# Fitting a nanobody to an acidic helical surface

How does a binder grip a surface crowded with negative charge? Carboxylates are comfortable in water, and covering them is costly unless they receive new partners. Here they lie on helices, interspersed with nonpolar side chains, on a bacterial hemerythrin-like domain-containing protein.

Target sequence: MALKWKEQYSTGVWWQDKQHKELFDRLGMLLDALEHSRVREDISTLFEYLESYAIRHFSSEEASMERTGYSGRRAHSGEHRRFLQELAALKSEFEEAATLALIIKVQRQLAEWFVSHIGNMDKSLGAFLRAQEAKHEAVVNC

Starting nanobody: DVQLQESGGGLVQAGGSLRLSCAASGSTDRVAAMGWWRQAPGKEREFVARILTDGSTKLADSVKGRFTISIDSAENTLALQMNRLKPEDTAVYYCFALDSDRYWGQGTQVTVSS

The predicted pose of the binder on its target:
């Protein structure tokens, strides 16, 4: 089951969109490996591959929220921490036993979560960042 | 398609060292990890080490503290430094690359004599 980027997920902020596309790609690799029963070492590697980029992406968003004083920073960062905790728990569960139920959990708790997070949290941040950029451009051009 | 070419295998006495290299070419822009597996005579291939694009590594317990995996300054070249070699390390060593599939090199023989 391949997770696919859709234009409706765009926040309009180029680095968010680029990083979200990368996360979709890495989630897709993990899901594909699970569905095709790839060797356990490969799936473990793909969990870590996803985790490393999620940390980088969340750090980018959190730095942007800190730098701009975004009022939603605390709630947004809390969602990031929850995702990383869930990802680590699913990886640990996989290392104990790979099951069909685990594949379903990865789909629901990671892939579906990420789509929802974009719509509820990342688009709000994106709109704020775009508004800040528009104010900067207006000042420079005046 | 990823093409992998190993080098650096050979015969070495126990306690000695070898450095394996693996050159990668082709469509490498989506490679998630590179690393090494090995196959001793009469055994299945076993994991040795791998490195992610961010530089993080994992090594099998049997080689921790003795082997080091790295990427040289040419980013498509992988190295495995093998120190304090044991006769049990005797195997064909295969470079691998992981993207949507797993790609293998042809393998290089490492033989550790008593």
């Amino acid at each position: 089951m391949a997770l696919k980027w859709k234009e409706q997920y765009s926040t309009g902020v180029w680095w968010q969109d680029k990083q979200h596309k990368e996360l979709f790609d890495r989630l897709g690799m993990l899901l594909d490996a699970l569905e095709h029963s790839r060797v356990r070492e490969d799936i473990s590697t793909l969990f870590e591959y996803l985790e490393s980029y999620a940390i980088r992406h969340f750090s980018s968003e959190e730095a942007s929220m800190e730098r701009t004083g975004y009022s939603g920073r605390r709630a947004h960062s809390g969602e990031h921490r929850r995702f990383l905790q869930e990802l680590a728990a699913l990886k640990s569960e996989f290392e104990e036993a790979a099951t069909l139920a685990l594949i379903i959990k990865v789909q629901r708790q990671l892939a579906e979560w990420f789509v929802s997070h974009i719509g509820n949290m990342d688009k709000s941040l994106g709109a704020f960042l775009r508004a800040q950029e528009a104010k900067h451009e207006a000042v420079v051009n005046c | 398609d990823v093409q992998l070419q190993e080098s650096g295998g050979g015969l070495v006495q126990a306690g000695g060292s070898l450095r394996l290299s693996c050159a990668a070419s082709g469509s490498t822009d989506r490679v998630a990890a590179m690393g090494w597996w090995r196959q001793a005579p009469g055994k299945e291939r076993e994991f040795v080490a791998r490195i992610l694009t961010d530089g993080s590594t994992k090594l099998a317990d049997s080689v921790k503290g003795r082997f080091t995996i790295s990427i040289d300054s040419a980013e498509n070249t992988l190295a495995l430094q093998m120190n304090r070699l044991k006769p049990e390390d005797t195997a064909v060593y295969y470079c691998f690359a992981l993207d949507s599939d797993r790609y293998w090199g042809q393998g290089t023989q490492v033989t550790v004599s008593s």

Numbering runs sequentially along each chain, without an antibody scheme. Every structure and outcome here is a computed prediction, untested by experiment. Each trial changes the best design so far, called the reference.

## Trial 1

Q: The binder's Asp54, in CDR2, only grazes the target's Ser52. What is the expected binding outcome of D54L?

A: Probably much weaker binding. The model cannot place this variant confidently. Leucine may be ill suited to a polar edge, but so slight a contact hardly explains the loss.

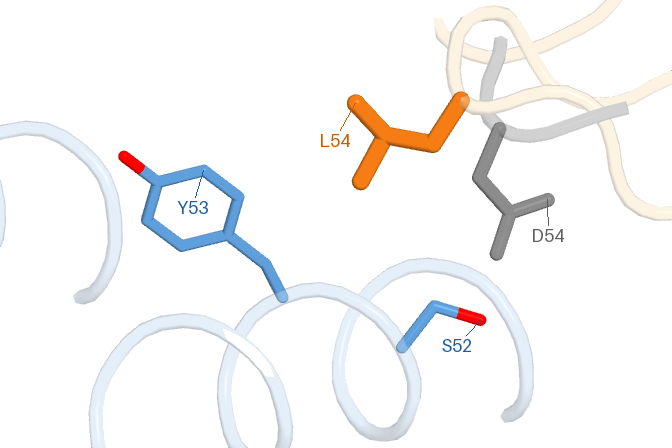
D54L near target Ser52 and Tyr53, with the old side chain gray, the new one orange and target residues blue. Here and below, any dashes link polar atoms that lie close in one sampled model; the text counts only contacts that most of the models share.

## Trial 2

Q: In CDR1, Arg30 forms salt bridges with target Glu22 and Asp25, and Ala32 rests against target Tyr49. In CDR3, Arg102 pairs with target Asp42. Are R30I, A32N and R102F together expected to enhance or reduce affinity?

A: They are expected to reduce it sharply, and no reliable pose emerges. Removing positive partners from an acidic surface is a plausible cause, although Asn32 could also contribute.

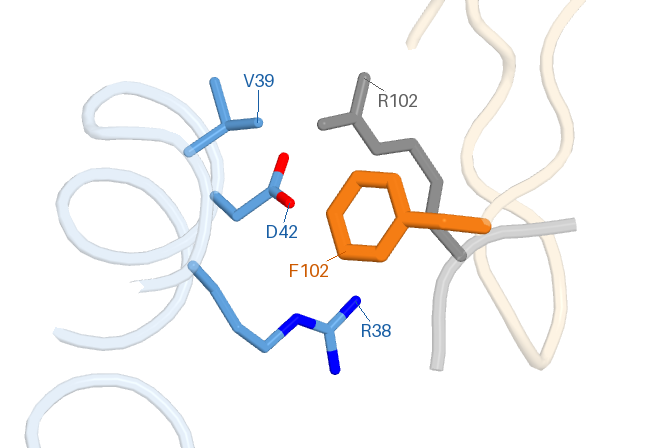
R102F beside target Arg38, Val39 and Asp42.

## Trial 3

Q: The binder's Leu52 in CDR2 lies against target Glu48. In CDR3, Asp99 brushes target Met29 and Arg38, while Arg102 pairs with Asp42. True or false: L52I, D99S and R102K together change predicted binding very little.

A: False; predicted binding improves, and this becomes the reference. Ile52 contacts target Thr45, Glu48 and Tyr49. Lys102 keeps the salt bridge and also packs against Asp42, Ser99 stays peripheral, and binder Asp54 gains a hydrogen bond to target Ser52. Broader packing and less negative charge may both help, but no single change can take the credit.

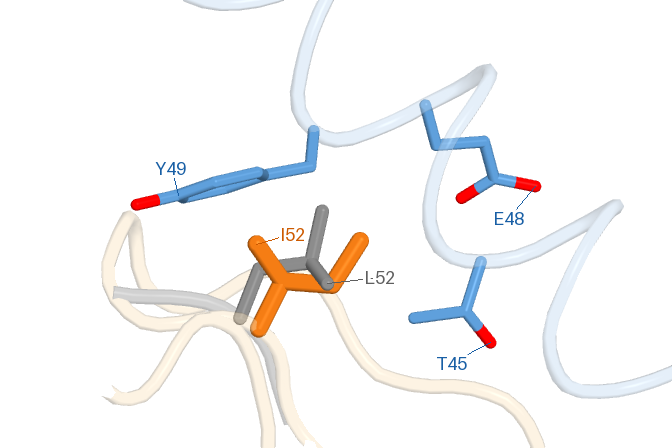
L52I among target Thr45, Glu48 and Tyr49.

## Trial 4

Q: Binder Arg30 pairs with target Glu22 and Asp25, Ala33 in CDR1 skims Thr45, and Ser100 in CDR3 hydrogen-bonds through its backbone to Arg38. With R30Y, A33T and S100Y, is predicted binding better, worse or the same?

A: Much worse in the prediction, with no dependable binding geometry. Tyrosine cannot replace Arg30's charge, which may matter, though the three effects are entangled.

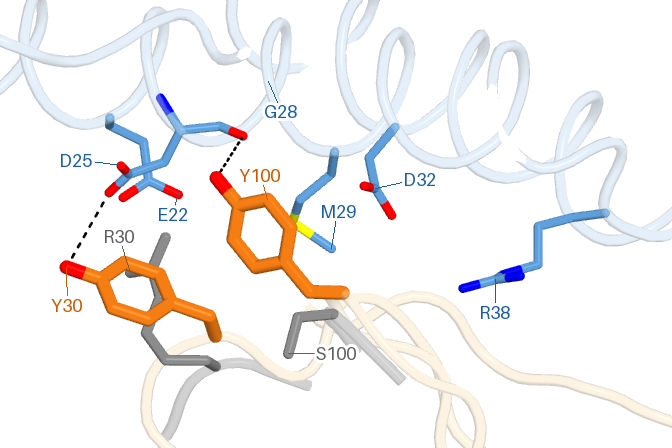
S100Y and R30Y with target Glu22, Asp25, Met29 and Arg38.

## Trial 5

Q: Binder Val31 in CDR1 lightly touches target Tyr49. In CDR2, Asp54 hydrogen-bonds to target Ser52, and Ser56 grazes Glu48. What should we expect from V31Y, D54Q and S56Y?

A: Probably diminished binding. Tyr56 packs against target Ser52, but Tyr31 adds little, and Gln54 trades the hydrogen bond for a glancing contact with target Arg56. The unchanged Arg30 also loses its salt bridges. The new packing apparently cannot repay these losses.

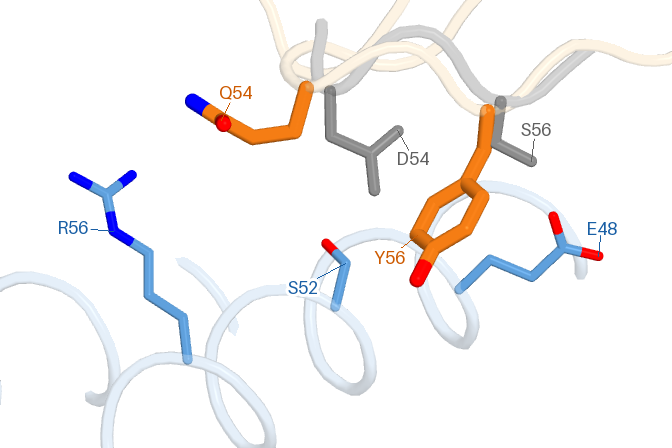
D54Q and S56Y near target Glu48, Ser52 and Arg56.

## Trial 6

Q: Binder Ser100 holds target Arg38 through a backbone hydrogen bond. Is S100R expected to enhance or reduce affinity?

A: It is expected to enhance it, and becomes the reference. Arg100 keeps the backbone bond, packs against target Met29, and reaches Asp25 with both a salt bridge and a hydrogen bond to its backbone. The likely advantage is a larger side chain offering a packing surface and a polar tip, where serine falls short.

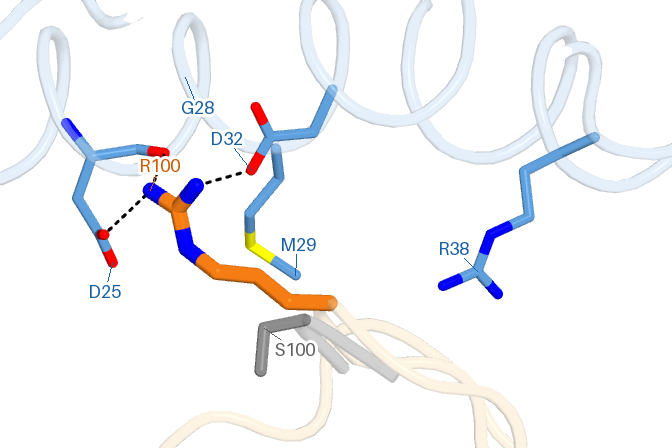
S100R with target Asp25, Met29 and Arg38.

## Trial 7

Q: Binder Leu98, in CDR3, nestles against target Asp42, Thr45 and Leu46. True or false: L98N makes little difference to predicted binding.

A: False; predicted binding deteriorates greatly. Asn98 still touches Asp42 and hydrogen-bonds to target Arg38, but leaves Thr45 and Leu46. Elsewhere, binder Arg50 gains a salt bridge to Glu41, and Ser99 a backbone bond to Arg38. These polar gains seem a poor substitute for leucine's nonpolar fit.

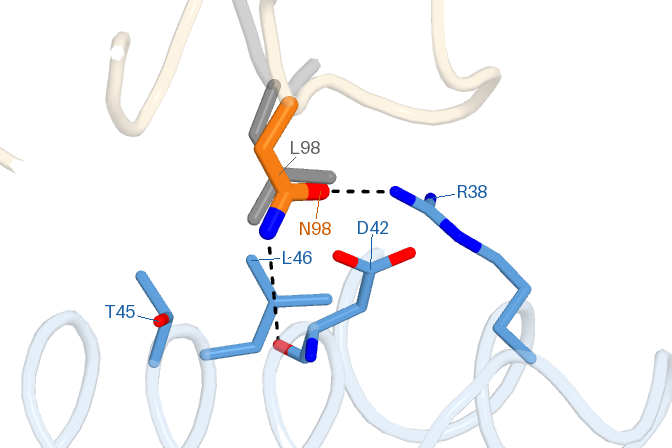
L98N among target Arg38, Asp42, Thr45 and Leu46.

## Trial 8

Q: Binder Ile52 lies across target Thr45, Glu48 and Tyr49, Ser99 brushes Met29, and Lys102 pairs with Asp42. Does the model rate the I52A, S99Y and K102Y variant better, worse or the same?

A: Far worse, and its placement is uncertain. Alanine offers less packing surface and Tyr102 carries no charge. Either could be responsible, as could the added bulk at 99.

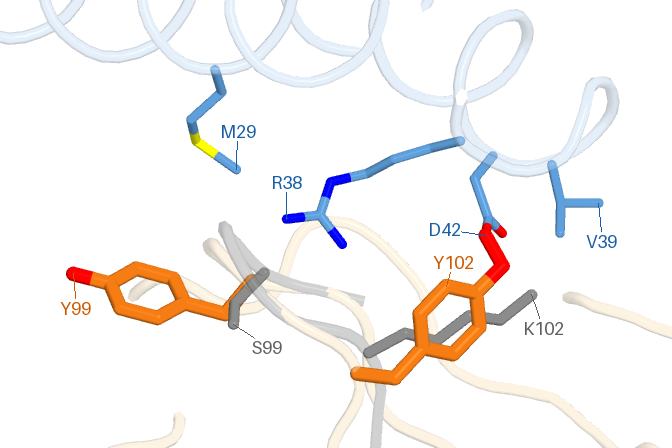
K102Y and S99Y near target Met29, Arg38, Val39 and Asp42.

## Trial 9

Q: Binder Ala33 makes only faint contact with target Thr45. What is the expected outcome of A33Y?

A: Probably much weaker binding. Tyr33 hydrogen-bonds to target Asp42 and packs against Asp42 and Thr45. Binder Arg50 now packs against Thr45 too, while Leu98 loses its hold there. The ring may crowd a patch that was already well fitted, so added contacts need not mean a better interface.

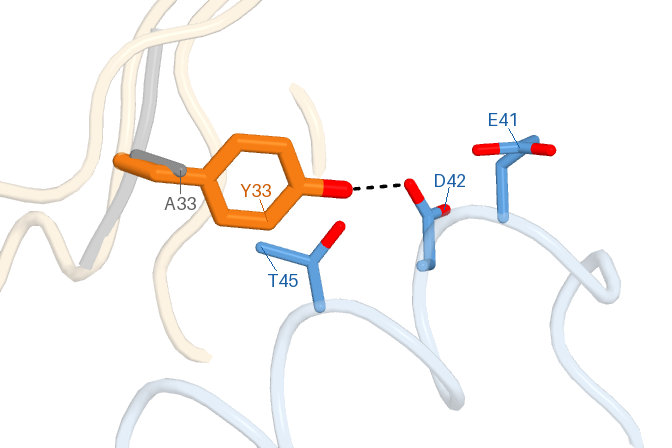
A33Y beside target Glu41, Asp42 and Thr45.

## Trial 10

Q: Binder Ala32 rests on target Tyr49, Ser99 skims Met29, and Lys102 packs and pairs with Asp42. Should A32V, S99D and K102R raise or lower predicted affinity?

A: They are expected to lower it. Val32 adds contact with target Met29, and Asp99 stays marginal. Arg102 keeps the salt bridge without the packing, and binder Arg30 loses Glu22. Two of these changes restore starting residues, which may undo part of trial 3's gain, but valine's share is unknown.

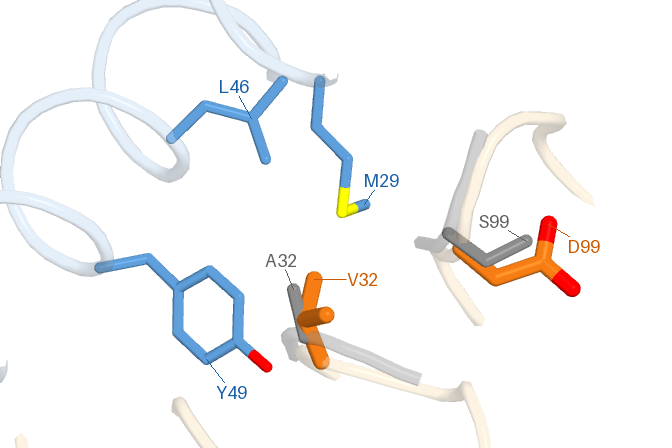
A32V and S99D with target Met29, Leu46 and Tyr49.

## Trial 11

Q: Binder Arg30 pairs with target Glu22 and Asp25, Ala32 meets Tyr49, and Lys58 in CDR2 packs and pairs with Glu41. True or false: R30Y, A32F and K58Y leave predicted binding much as it is.

A: False; predicted binding falls steeply, and no convincing complex forms in the model. Aromatic rings replace two positive charges and a small side chain, so lost salt bridges and crowding are both candidate causes.

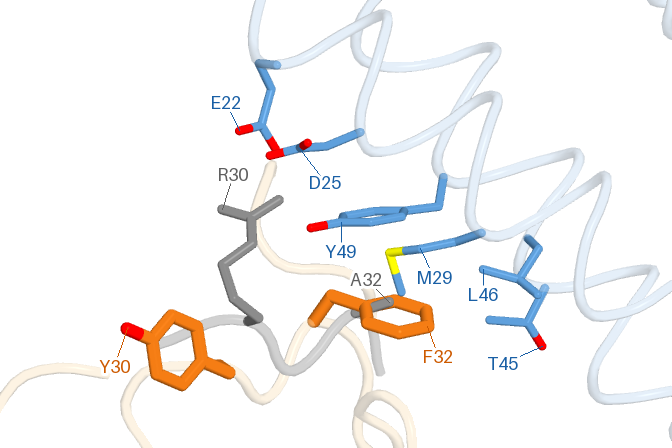
A32F and R30Y near target Glu22, Asp25, Met29 and Tyr49.

## Trial 12

Q: Binder Arg100 engages target Asp25, Met29 and Arg38. Is R100Y predicted to be better, worse or the same?

A: About the same in the prediction, so Arg100 stays. Tyr100 hydrogen-bonds to Asp25 and its backbone, packs against target Gly28, Met29 and Asp32, and retains the backbone bond to Arg38. Reach and hydrogen bonding therefore seem to matter more here than charge. This also suggests that trial 4 suffered from its CDR1 changes.

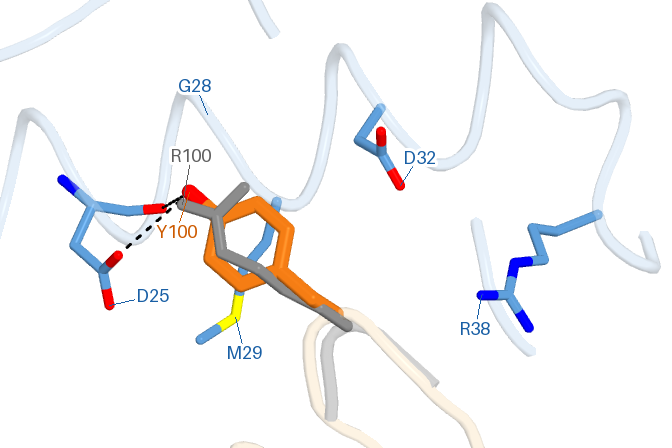
R100Y with target Asp25, Gly28, Met29, Asp32 and Arg38.

## Trial 13

Q: Binder Ala32 touches target Tyr49, Ser56 grazes Glu48, and Leu98 sits against Asp42, Thr45 and Leu46. What do we expect of A32K, S56E and L98F?

A: Probably greatly diminished binding, with no trustworthy pose. Lysine and phenylalanine may overfill their spaces, and Glu56 may repel target Glu48. These possibilities cannot be separated.

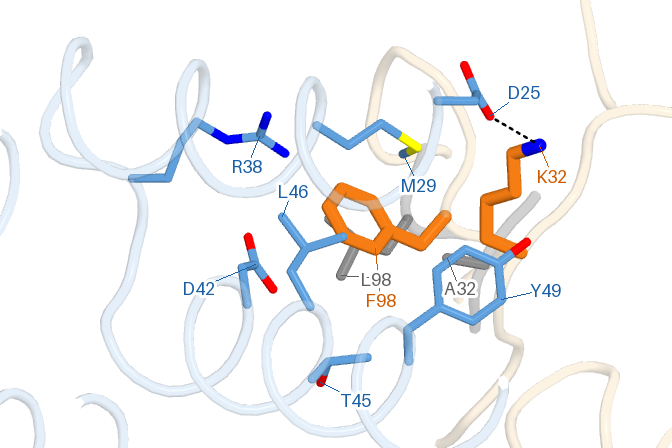
L98F and A32K near target Asp42, Thr45, Leu46 and Tyr49.

## Trial 14

Q: Binder Arg50, in CDR2, hydrogen-bonds to target Thr45 and pairs with Glu48. Leu98 contacts Asp42, Thr45 and Leu46, while Arg100 engages Asp25, Met29 and Arg38. Are R50T, L98I and R100D expected to enhance or reduce affinity?

A: They are expected to reduce it heavily. Thr50 makes no lasting contact, Ile98 misses Leu46, and Asp100 keeps only the backbone bond. Other contacts rearrange: binder Lys58 switches its salt bridge from Glu41 to Glu48, Phe47 leaves Glu41, and Asp54 pairs with target Arg26. Losing two arginines while adding a carboxylate probably suits this acidic face poorly.

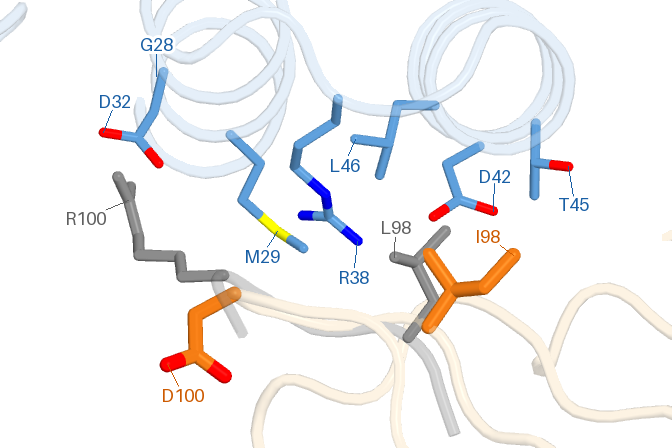
L98I and R100D with target Met29, Arg38, Asp42, Thr45 and Leu46.

## Trial 15

Q: Binder Asp101, in CDR3, only brushes target Arg38. True or false: D101R changes predicted binding very little.

A: True, in the model, and the reference stands. Arg101 is just as loosely associated with Arg38. Even a charge reversal seems to count for little when the side chain has no close partner.

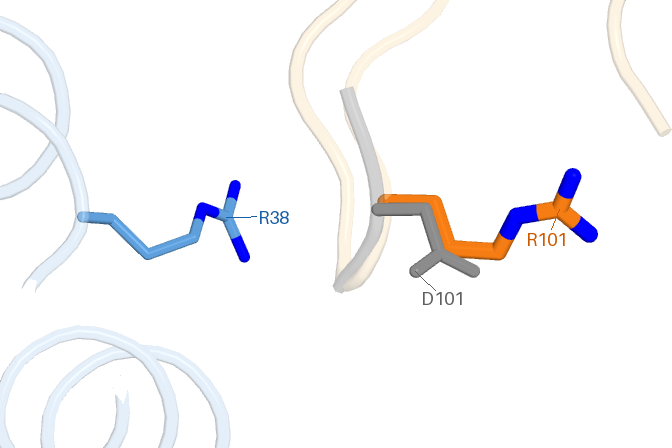
D101R near target Arg38.

## What this target wants

The best design comes from trial 6 and carries L52I, D99S, S100R and R102K. It is predicted to bind better than the start, with a confidently modelled interface.

Final nanobody: DVQLQESGGGLVQAGGSLRLSCAASGSTDRVAAMGWWRQAPGKEREFVARIITDGSTKLADSVKGRFTISIDSAENTLALQMNRLKPEDTAVYYCFALSRDKYWGQGTQVTVSS

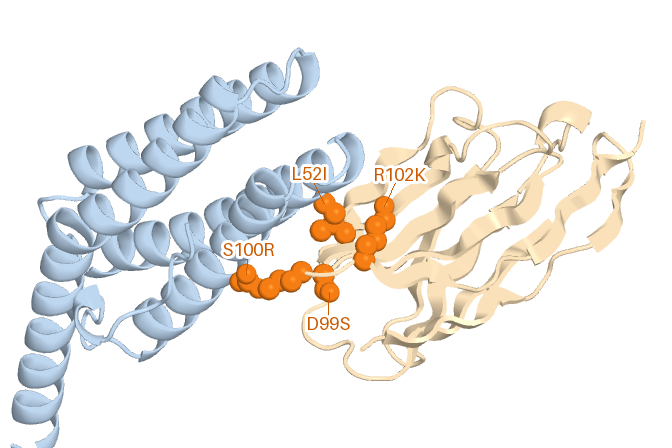
The final complex, with the target pale blue, the binder pale orange and the changed side chains as orange spheres.

The predictions favor positive side chains placed directly opposite the target's acids: Arg30 for Glu22 and Asp25, Arg50 for Glu48, Lys58 for Glu41, and Lys102 for Asp42. These residues are only ever changed alongside others, so their individual worth is inferred.

They also favor fitted nonpolar packing, with Leu98 against target Thr45 and Leu46, Ile52 across Thr45, Glu48 and Tyr49, and a small Ala32 against Tyr49. Framework Trp37 and Phe47, never varied, rest on target Glu41. Position 100 does best with a large hydrogen-bonding side chain, arginine or tyrosine, that reaches target Asp25 and Met29. Binder Asp54 is worth keeping beside target Ser52.

The predictions argue against a bulky ring at 33, a polar replacement at 98, leucine at 54, and combinations that strip away the salt bridges.